A nanobody against a Bacillus helix-turn-helix protein

The target is a helix-turn-helix domain-containing protein from Bacillus, and the chain shown may be a single domain of it. The binder is a nanobody of 124 residues.

Target sequence: MSNAEGLRVLVDIDDLPTHQQIRVKRVAEGLTQTHLVELLGLPNVPFLSYIETGAKPIPKWLETGMKRYLYEEVYKDGQLQKNVD

Starting nanobody: EVQLVESGGGLVKPGGSLRLSCAASGFAVSSLRMAWFRQAPGKEREFVSAIVKKGTTFYADSVKGRFTISRDNAKNSLYLQMNSLRAEDTAVYYCAAMRGGEVSFRLASSWSYWGQGTLVTVSS

Computed backbone of the complex, before any changes:
Amino acid sequence: MSNAEGLRVLVDIDDLPTHQQIRVKRVAEGLTQTHLVELLGLPNVPFLSYIETGAKPIPKWLETGMKRYLYEEVYKDGQLQKNVD
Amino acid sequence: EVQLVESGGGLVKPGGSLRLSCAASGFAVSSLRMAWFRQAPGKEREFVSAIVKKGTTFYADSVKGRFTISRDNAKNSLYLQMNSLRAEDTAVYYCAAMRGGEVSFRLASSWSYWGQGTLVTVSS
Repeated sequence: MSNAEGLRVLVDIDDLPTHQQIRVKRVAEGLTQTHLVELLGLPNVPFLSYIETGAKPIPKWLETGMKRYLYEEVYKDGQLQKNVD
Repeated sequence: EVQLVESGGGLVKPGGSLRLSCAASGFAVSSLRMAWFRQAPGKEREFVSAIVKKGTTFYADSVKGRFTISRDNAKNSLYLQMNSLRAEDTAVYYCAAMRGGEVSFRLASSWSYWGQGTLVTVSS
């Protein structure tokens, strides 16, 4: 949680457009596009890539899973942390 | 300087309603994630509800359909409308704020700014 060695990086992800939030969280928490495709039940990596770049909107059927991913789940090196609650 | 001040707690009968307020100063309520937590005697502080900067809301399963979080930018305040209150809702309710980040908003340890709390007692 806290940075070792006194270095602290503060990123207010909430200032970013939603499509950037998706990508920034994924990279920061060590997930690959393939893994996020699996977690969210997406058709393929290009589908996720279009969403992450903002080229396609987030479809309605994905909103619940995306809300959970963005705000309720925390990953460390690609592994879901059990202390979500 | 960030400050959060809760009000509106009190004694209410089961099935009743109560509206909590949290007056914020030192920041705009729309500029941070905001939440309500509660702590019953002998229990850990637990998540109740949150609203993130873009306005999306979240609720603990135990309060979904009964509680509504909202904010009023003109009054710089956060609210919690509590309906269909039950004895198990008895707790000190806390207003909290944090910046967005990698940490789960459902964990009390993720939140940086806290109010002093307001007591809600649900009793016959």

The site combines helix and loop. It takes in the acidic target residues D12, D14 and D15, the helical surfaces around K25 and from K67 to E72, and a tail ending in N83, V84 and D85. Numbering is sequential along each chain and follows no antibody scheme. All structures and binding outcomes here are computed predictions, not measurements. Each design is compared with its parent, the best design up to that point.

The first design makes E102L and L107R in CDR3 of the starting nanobody, and is predicted to be by far the stronger binder. E102 lies against the target's A28 and E29, an acid beside an acid, whereas L102 rests on I13 and K25, whose hydrocarbon portions suit leucine. L107 touches the target's N83 and V84; R107 keeps the N83 contact, hydrogen bonds to the V84 backbone and forms a salt bridge with D85. Nearby, the binder's S104 gains hydrogen bonds to the target's E72 backbone and N83, and F105 gains a backbone bond to Y71, while CDR2 gives up some contact with K67 and E72. Both replacements make chemical sense, but their shares cannot be separated. The pair is carried forward.

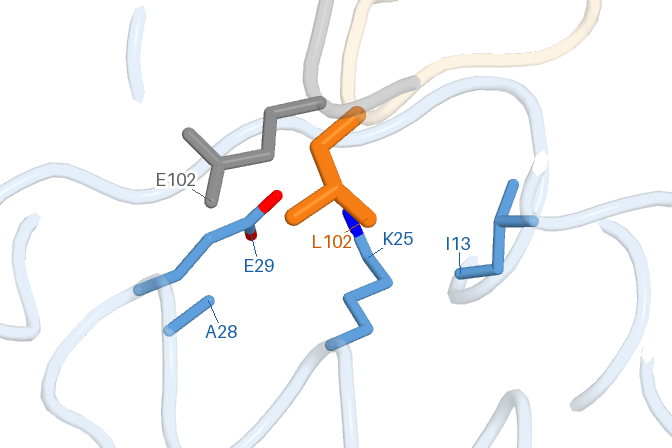
E102L beside target residues I13, K25, A28 and E29, with the old side chain in gray, the new one in orange and the target's residues in blue. Each close-up shows one of several predicted models, with close polar atoms joined by dashes; a bond that most other predictions lack is treated as absent in the text.

Under V103W and S104A in CDR3, predicted binding is worse. V103 only grazes the target's Y71 and V74, and the much larger tryptophan does no more than graze V74. A104 leans on V74 but lacks the serine's hydrogen bonds to E72 and N83. The binder's F105 also loses its backbone bond to Y71 and its contact with E72. Contacts gained by T57, F58 and R107 apparently fail to compensate, though either replacement could be responsible. The parent stays.

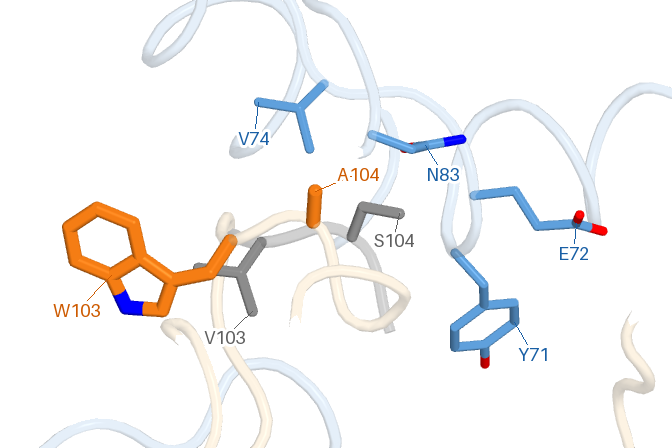
S104A and V103W with target residues Y71, E72, V74 and N83.

With K54R in CDR2 and R107N in CDR3, modelled engagement with the target fades. In the parent, K54 hydrogen bonds to the target backbone at D14 and L16, while arginine reaches only L16. N107 keeps the bond to the target's V84 backbone but gives up the N83 contact and the D85 salt bridge, and the binder's S109 loses its backbone bond to D85. Polar contacts thin out in both loops, so the cost cannot be assigned to either. Neither replacement is kept.

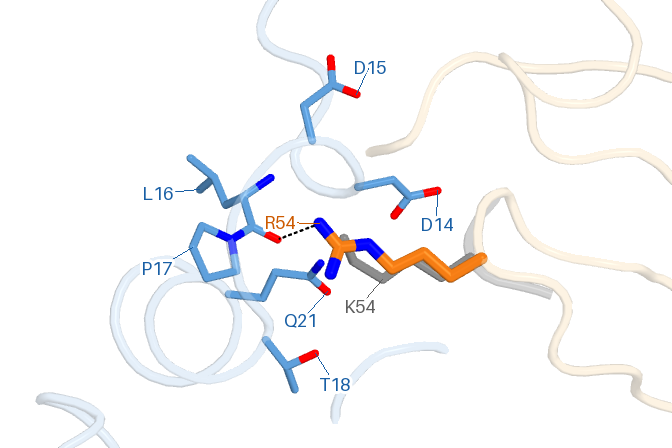
K54R with target residues D14, D15, L16, P17, T18 and Q21.

The G100Y design, set against the parent, is predicted to be a weaker binder. The backbone of G100 in CDR3 hydrogen bonds to the target's D12, whereas tyrosine makes no lasting contact. Glycine allows tight approaches and backbone angles that other residues resist, and the loop may need that freedom to meet D12. Glycine is retained.

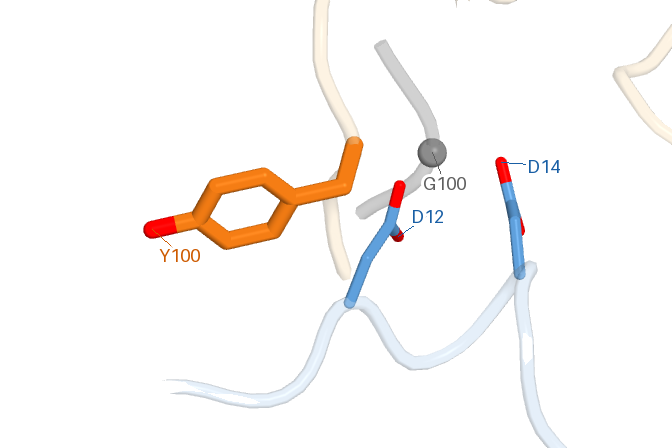
G100Y with target residues D12 and D14.

Built from the same parent, the T56I design is the stronger binder in the prediction. Threonine and isoleucine at this CDR2 position both lie against the target's K67. Isoleucine offers more hydrocarbon to the lysine's long side chain, but the contacts are unchanged and do not explain the gain. T56I joins the parent.

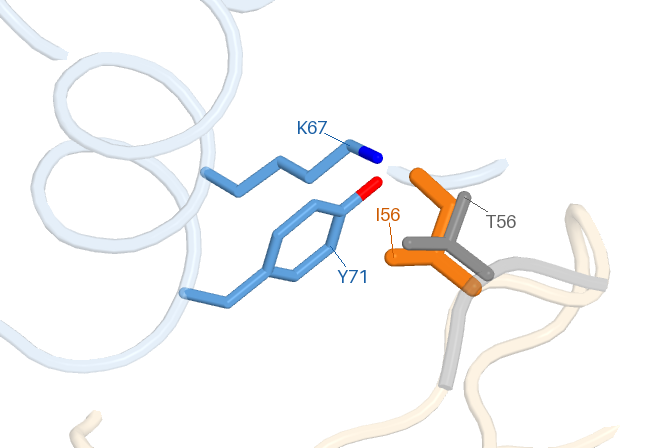
T56I with target residues K67 and Y71.

Under R107E and S109E in CDR3, computed binding is worse. In this parent R107 rests on the target's N83 and bonds to the V84 backbone, while S109 hydrogen bonds to D85 through backbone and side chain. E107 merely brushes K82 and V84, and E109 has no settled partner. Repulsion between the new carboxylates and the acidic end of the target is a reasonable inference, although neither is tested alone. Both are set aside.

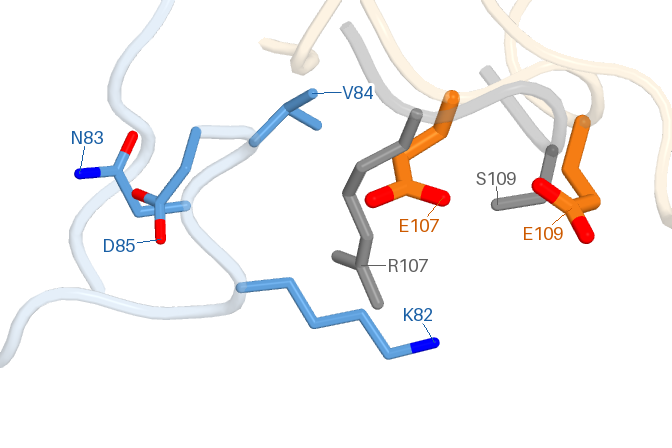
R107E and S109E with target residues K82, N83, V84 and D85.

With L102F and S109W in CDR3, engagement is expected to weaken. F102 keeps the leucine's contacts with the target's I13 and K25 and extends to V24 and A28. W109 loses the serine's bonds to D85 and finds nothing steady in their place, and the binder's R106 no longer lies closely against E72. The loss at the tail may outweigh the wider footprint, or the phenyl ring may itself fit less well. The parent is unchanged.

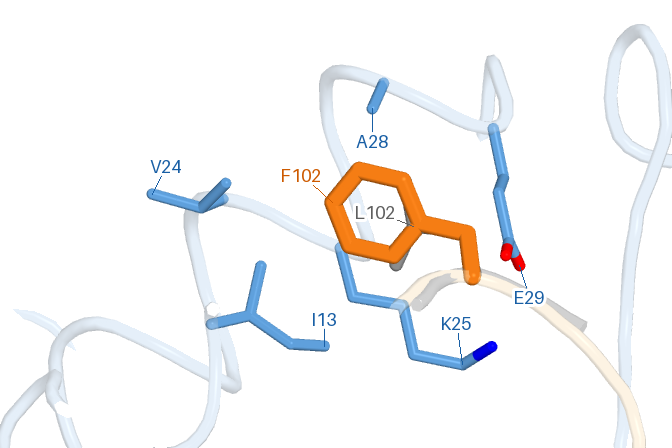
L102F with target residues I13, V24, K25, A28 and E29.

Set against the parent, the design with V52L in CDR2 and G101L in CDR3 is a weaker binder by prediction. L52 sits on the target's Y71 as valine does, and L101, like glycine, hardly reaches I13. The differences appear around them. The binder's R33 loses contact with Y71, and S104 and R106 loosen their hold on E72, while K53, T57 and G100 gain polar contacts with the target's D12, K67 and I13, respectively. The added bulk may shift how the loops sit, and neither replacement is carried forward.

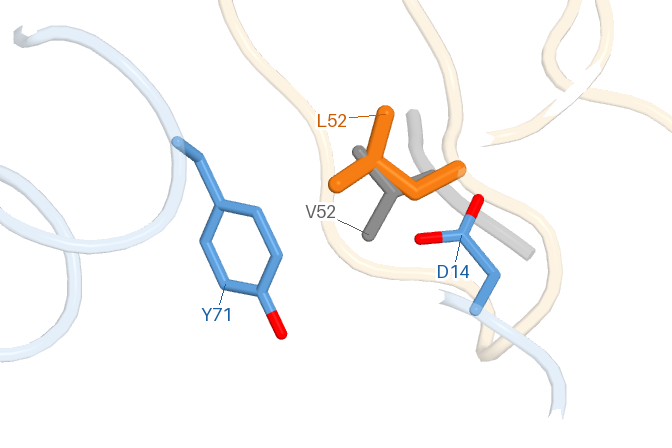
V52L with target residues D14 and Y71.

The K54V design, made from the parent, is predicted to be the weaker binder. The lysine's hydrogen bonds to the target backbone at D14 and L16 disappear, and valine only skims Y71. A long side chain tipped with an amine can donate to backbone carbonyls, which a short hydrocarbon cannot do. This replacement stands alone, so it gives direct support for K54, which is retained.

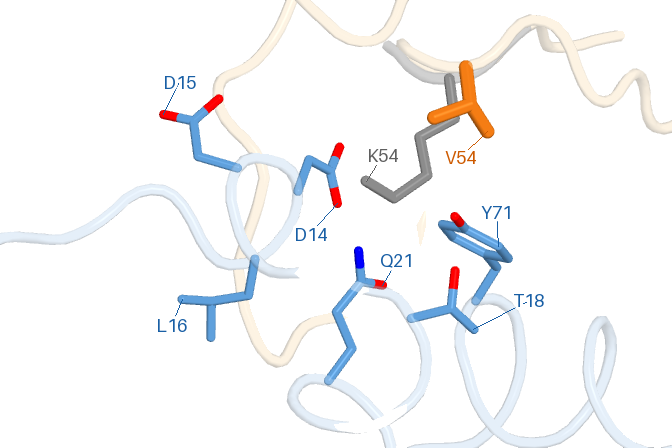
K54V with target residues D14, D15, L16, T18, Q21 and Y71.

Under R106N in CDR3, predicted binding is essentially unaffected. R106 lies along the target's E72 and forms a salt bridge with it, whereas asparagine makes only glancing contact with E72 and N83. The binder's T57 gains a backbone bond to K67. The salt bridge may be worth little, as often happens when water competes for both charges. The parent stays.

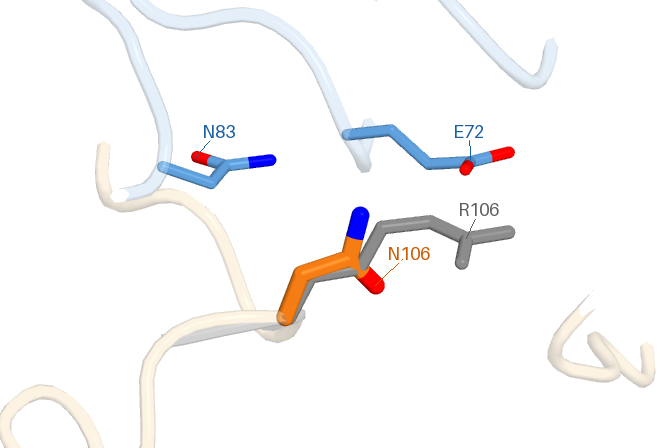
R106N with target residues E72 and N83.

The R99N design's modelled engagement remains about steady. At this CDR3 position, arginine and asparagine alike scarcely reach the target's D12. The positive charge seems too loosely engaged for its removal to matter, and the replacement is not adopted.

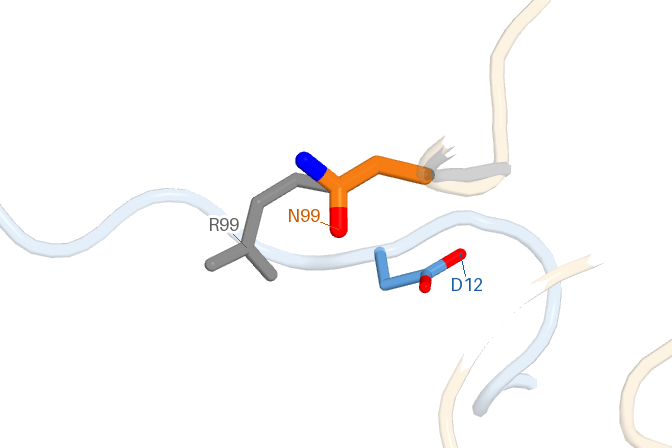
R99N with target residue D12.

The design with K53R in CDR2 and S104K in CDR3 is predicted to be roughly equivalent to the parent. R53 reproduces the lysine's contact with the target's D14 and its salt bridge with D15. K104 loses the bond to the E72 backbone but still bonds to N83, and it adds contact with V74 and Q81 and a bond to the Q81 backbone. The binder's T57 gains its bond to K67, while F105, R106 and R107 lose some packing. The exchanges appear to balance, and the parent stands.

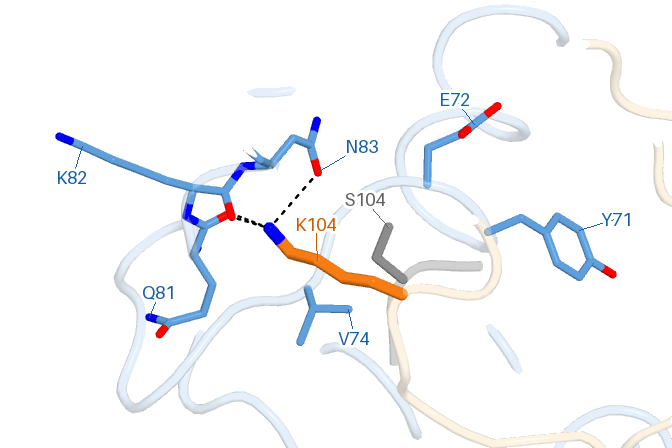
S104K with target residues Y71, E72, V74, Q81, K82 and N83.

Built from the parent, the A108E design is computed to be neither stronger nor weaker. A108 in CDR3 is at the edge of contact with the target's D85, and glutamate makes no persistent contact. The acid may point into solvent, which would explain its tolerance so near the tail. Alanine is kept.

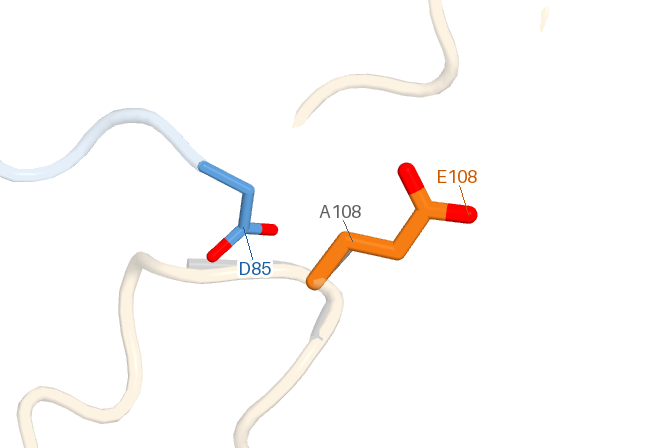
A108E with target residue D85.

Under S109R, predicted binding is about the same. The serine's hydrogen bonds to the target's D85 give way to simple contact between arginine and that residue, with no salt bridge. Those bonds therefore seem replaceable, which cautions against blaming their loss alone for the designs containing S109E and S109W. Serine remains in the parent.

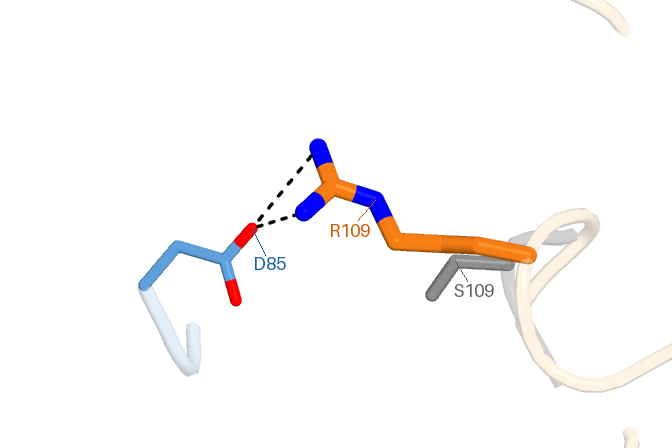
S109R with target residue D85.

The I56L design's engagement is expected to hold steady. Leucine keeps the contact with the target's K67 and also reaches Y71. The binder's T57 gains its backbone bond to K67, while R106 loses packing against E72. The position appears indifferent to the branching of these isomers, and isoleucine stays.

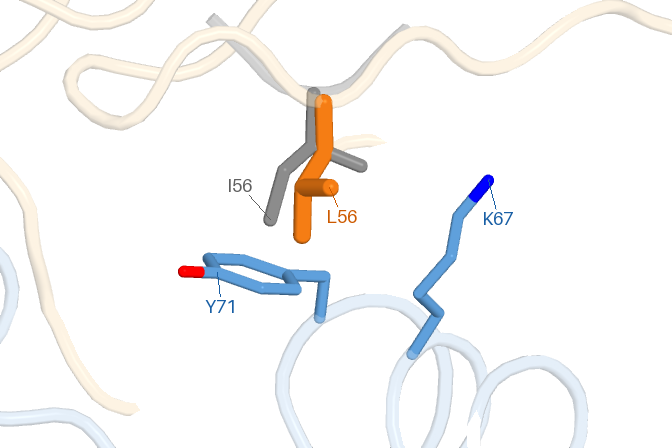
I56L with target residues K67 and Y71.

The F105I design, set against the parent, is predicted to be a stronger binder. Both side chains at this CDR3 position rest on the target's Y71 and E72. With isoleucine the main chain also hydrogen bonds to the Y71 backbone, a bond seen earlier with phenylalanine but absent from the present parent. The binder's S104 settles against E72, and T57 bonds to K67. The smaller side chain plausibly lets the loop sit closer while preserving nonpolar contact. F105I is carried forward.

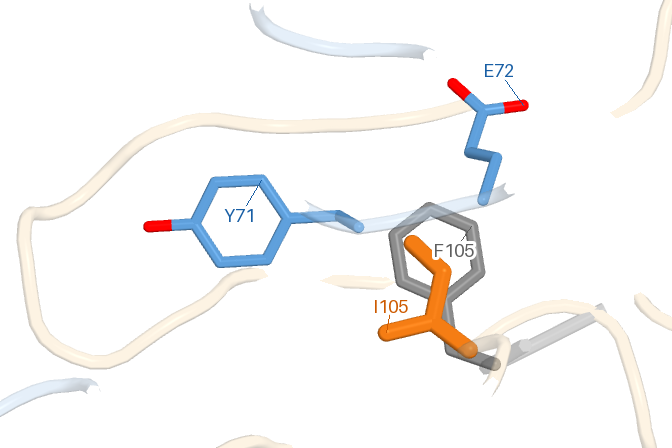
F105I with target residues Y71 and E72.

Under S31R in CDR1, computed binding is little changed. Serine and arginine both stay at the fringe of the target's D12, and the binder's R33 loses its packing against D14. The added charge finds no salt bridge, which may be why it brings no benefit. The parent keeps serine.

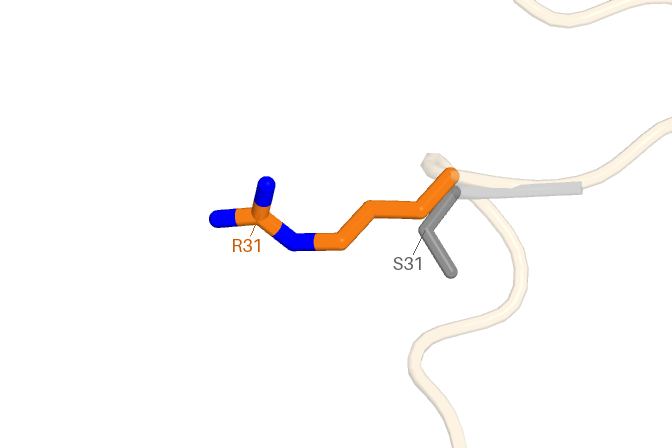
S31R, with no target residue close enough to be drawn.

The I56D design's predicted engagement remains about level. In this parent I56 touches the target's K67 and Y71. Aspartate keeps only K67, and the binder's T57 loses its backbone bond. Attraction to the lysine might offset these losses, though no salt bridge appears. The earlier gain from T56I thus cannot be read as a simple demand for a hydrophobic residue. Isoleucine is retained.

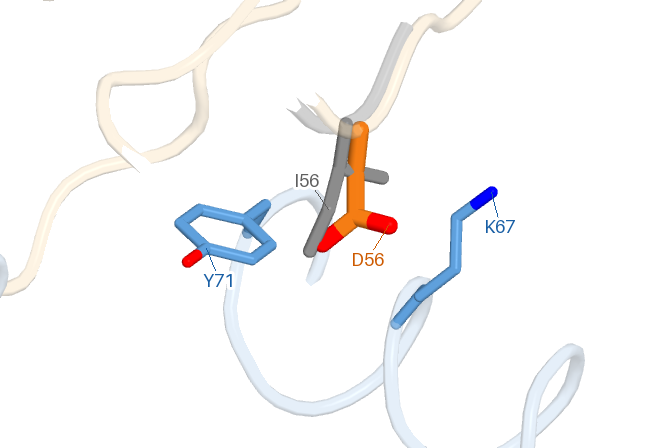
I56D with target residues K67 and Y71.

The best design overall carries T56I, E102L, F105I and L107R. It is predicted to bind far better than the starting nanobody, and its interface is modelled with confidence.

Final nanobody: EVQLVESGGGLVKPGGSLRLSCAASGFAVSSLRMAWFRQAPGKEREFVSAIVKKGITFYADSVKGRFTISRDNAKNSLYLQMNSLRAEDTAVYYCAAMRGGLVSIRRASSWSYWGQGTLVTVSS

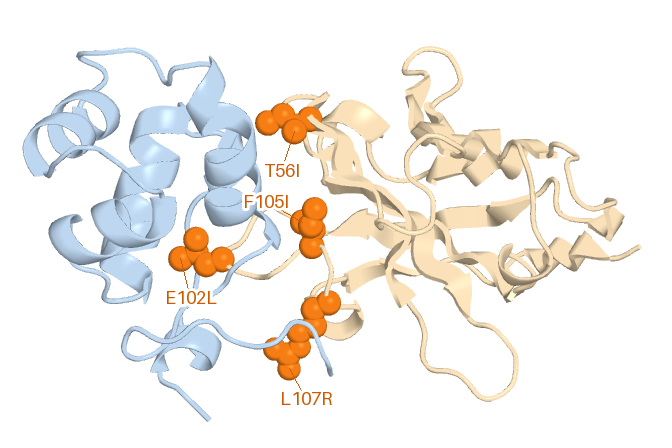
The whole final complex, with the target in pale blue, the binder in pale orange and the side chains that differ from the start as orange spheres.

The predictions favor a binder that meets this target's acidic patches with basic residues and hydrogen bond donors. The binder's R33 pairs with the target's D14, and lysine or arginine at 53 pairs with D15. Single replacements support lysine at 54, which bonds to the target backbone, and glycine at 100, which bonds to D12. At the target's tail, the favored arrangement has arginine at binder position 107 facing D85 and a donor at 104 for N83, although that evidence comes from paired replacements.

For packing, the predictions favor aliphatic side chains of moderate size: isoleucine at 105 on the target's Y71 and E72 and, again from paired replacements, leucine at 102 on I13 and K25. The binder's V52 and the unvaried F58 also cover Y71. Position 56 does better with isoleucine than threonine, yet accepts leucine or aspartate, and positions 31, 99, 106, 108 and 109 tolerate the single replacements tried. The changes to avoid are valine at 54, tyrosine at 100, acids at 107 and 109 together, and the pairs K54R with R107N, V103W with S104A, L102F with S109W, and V52L with G101L. Across the series, added bulk tends to bring no predicted gain, particularly where it comes at the cost of hydrogen bonds to the target.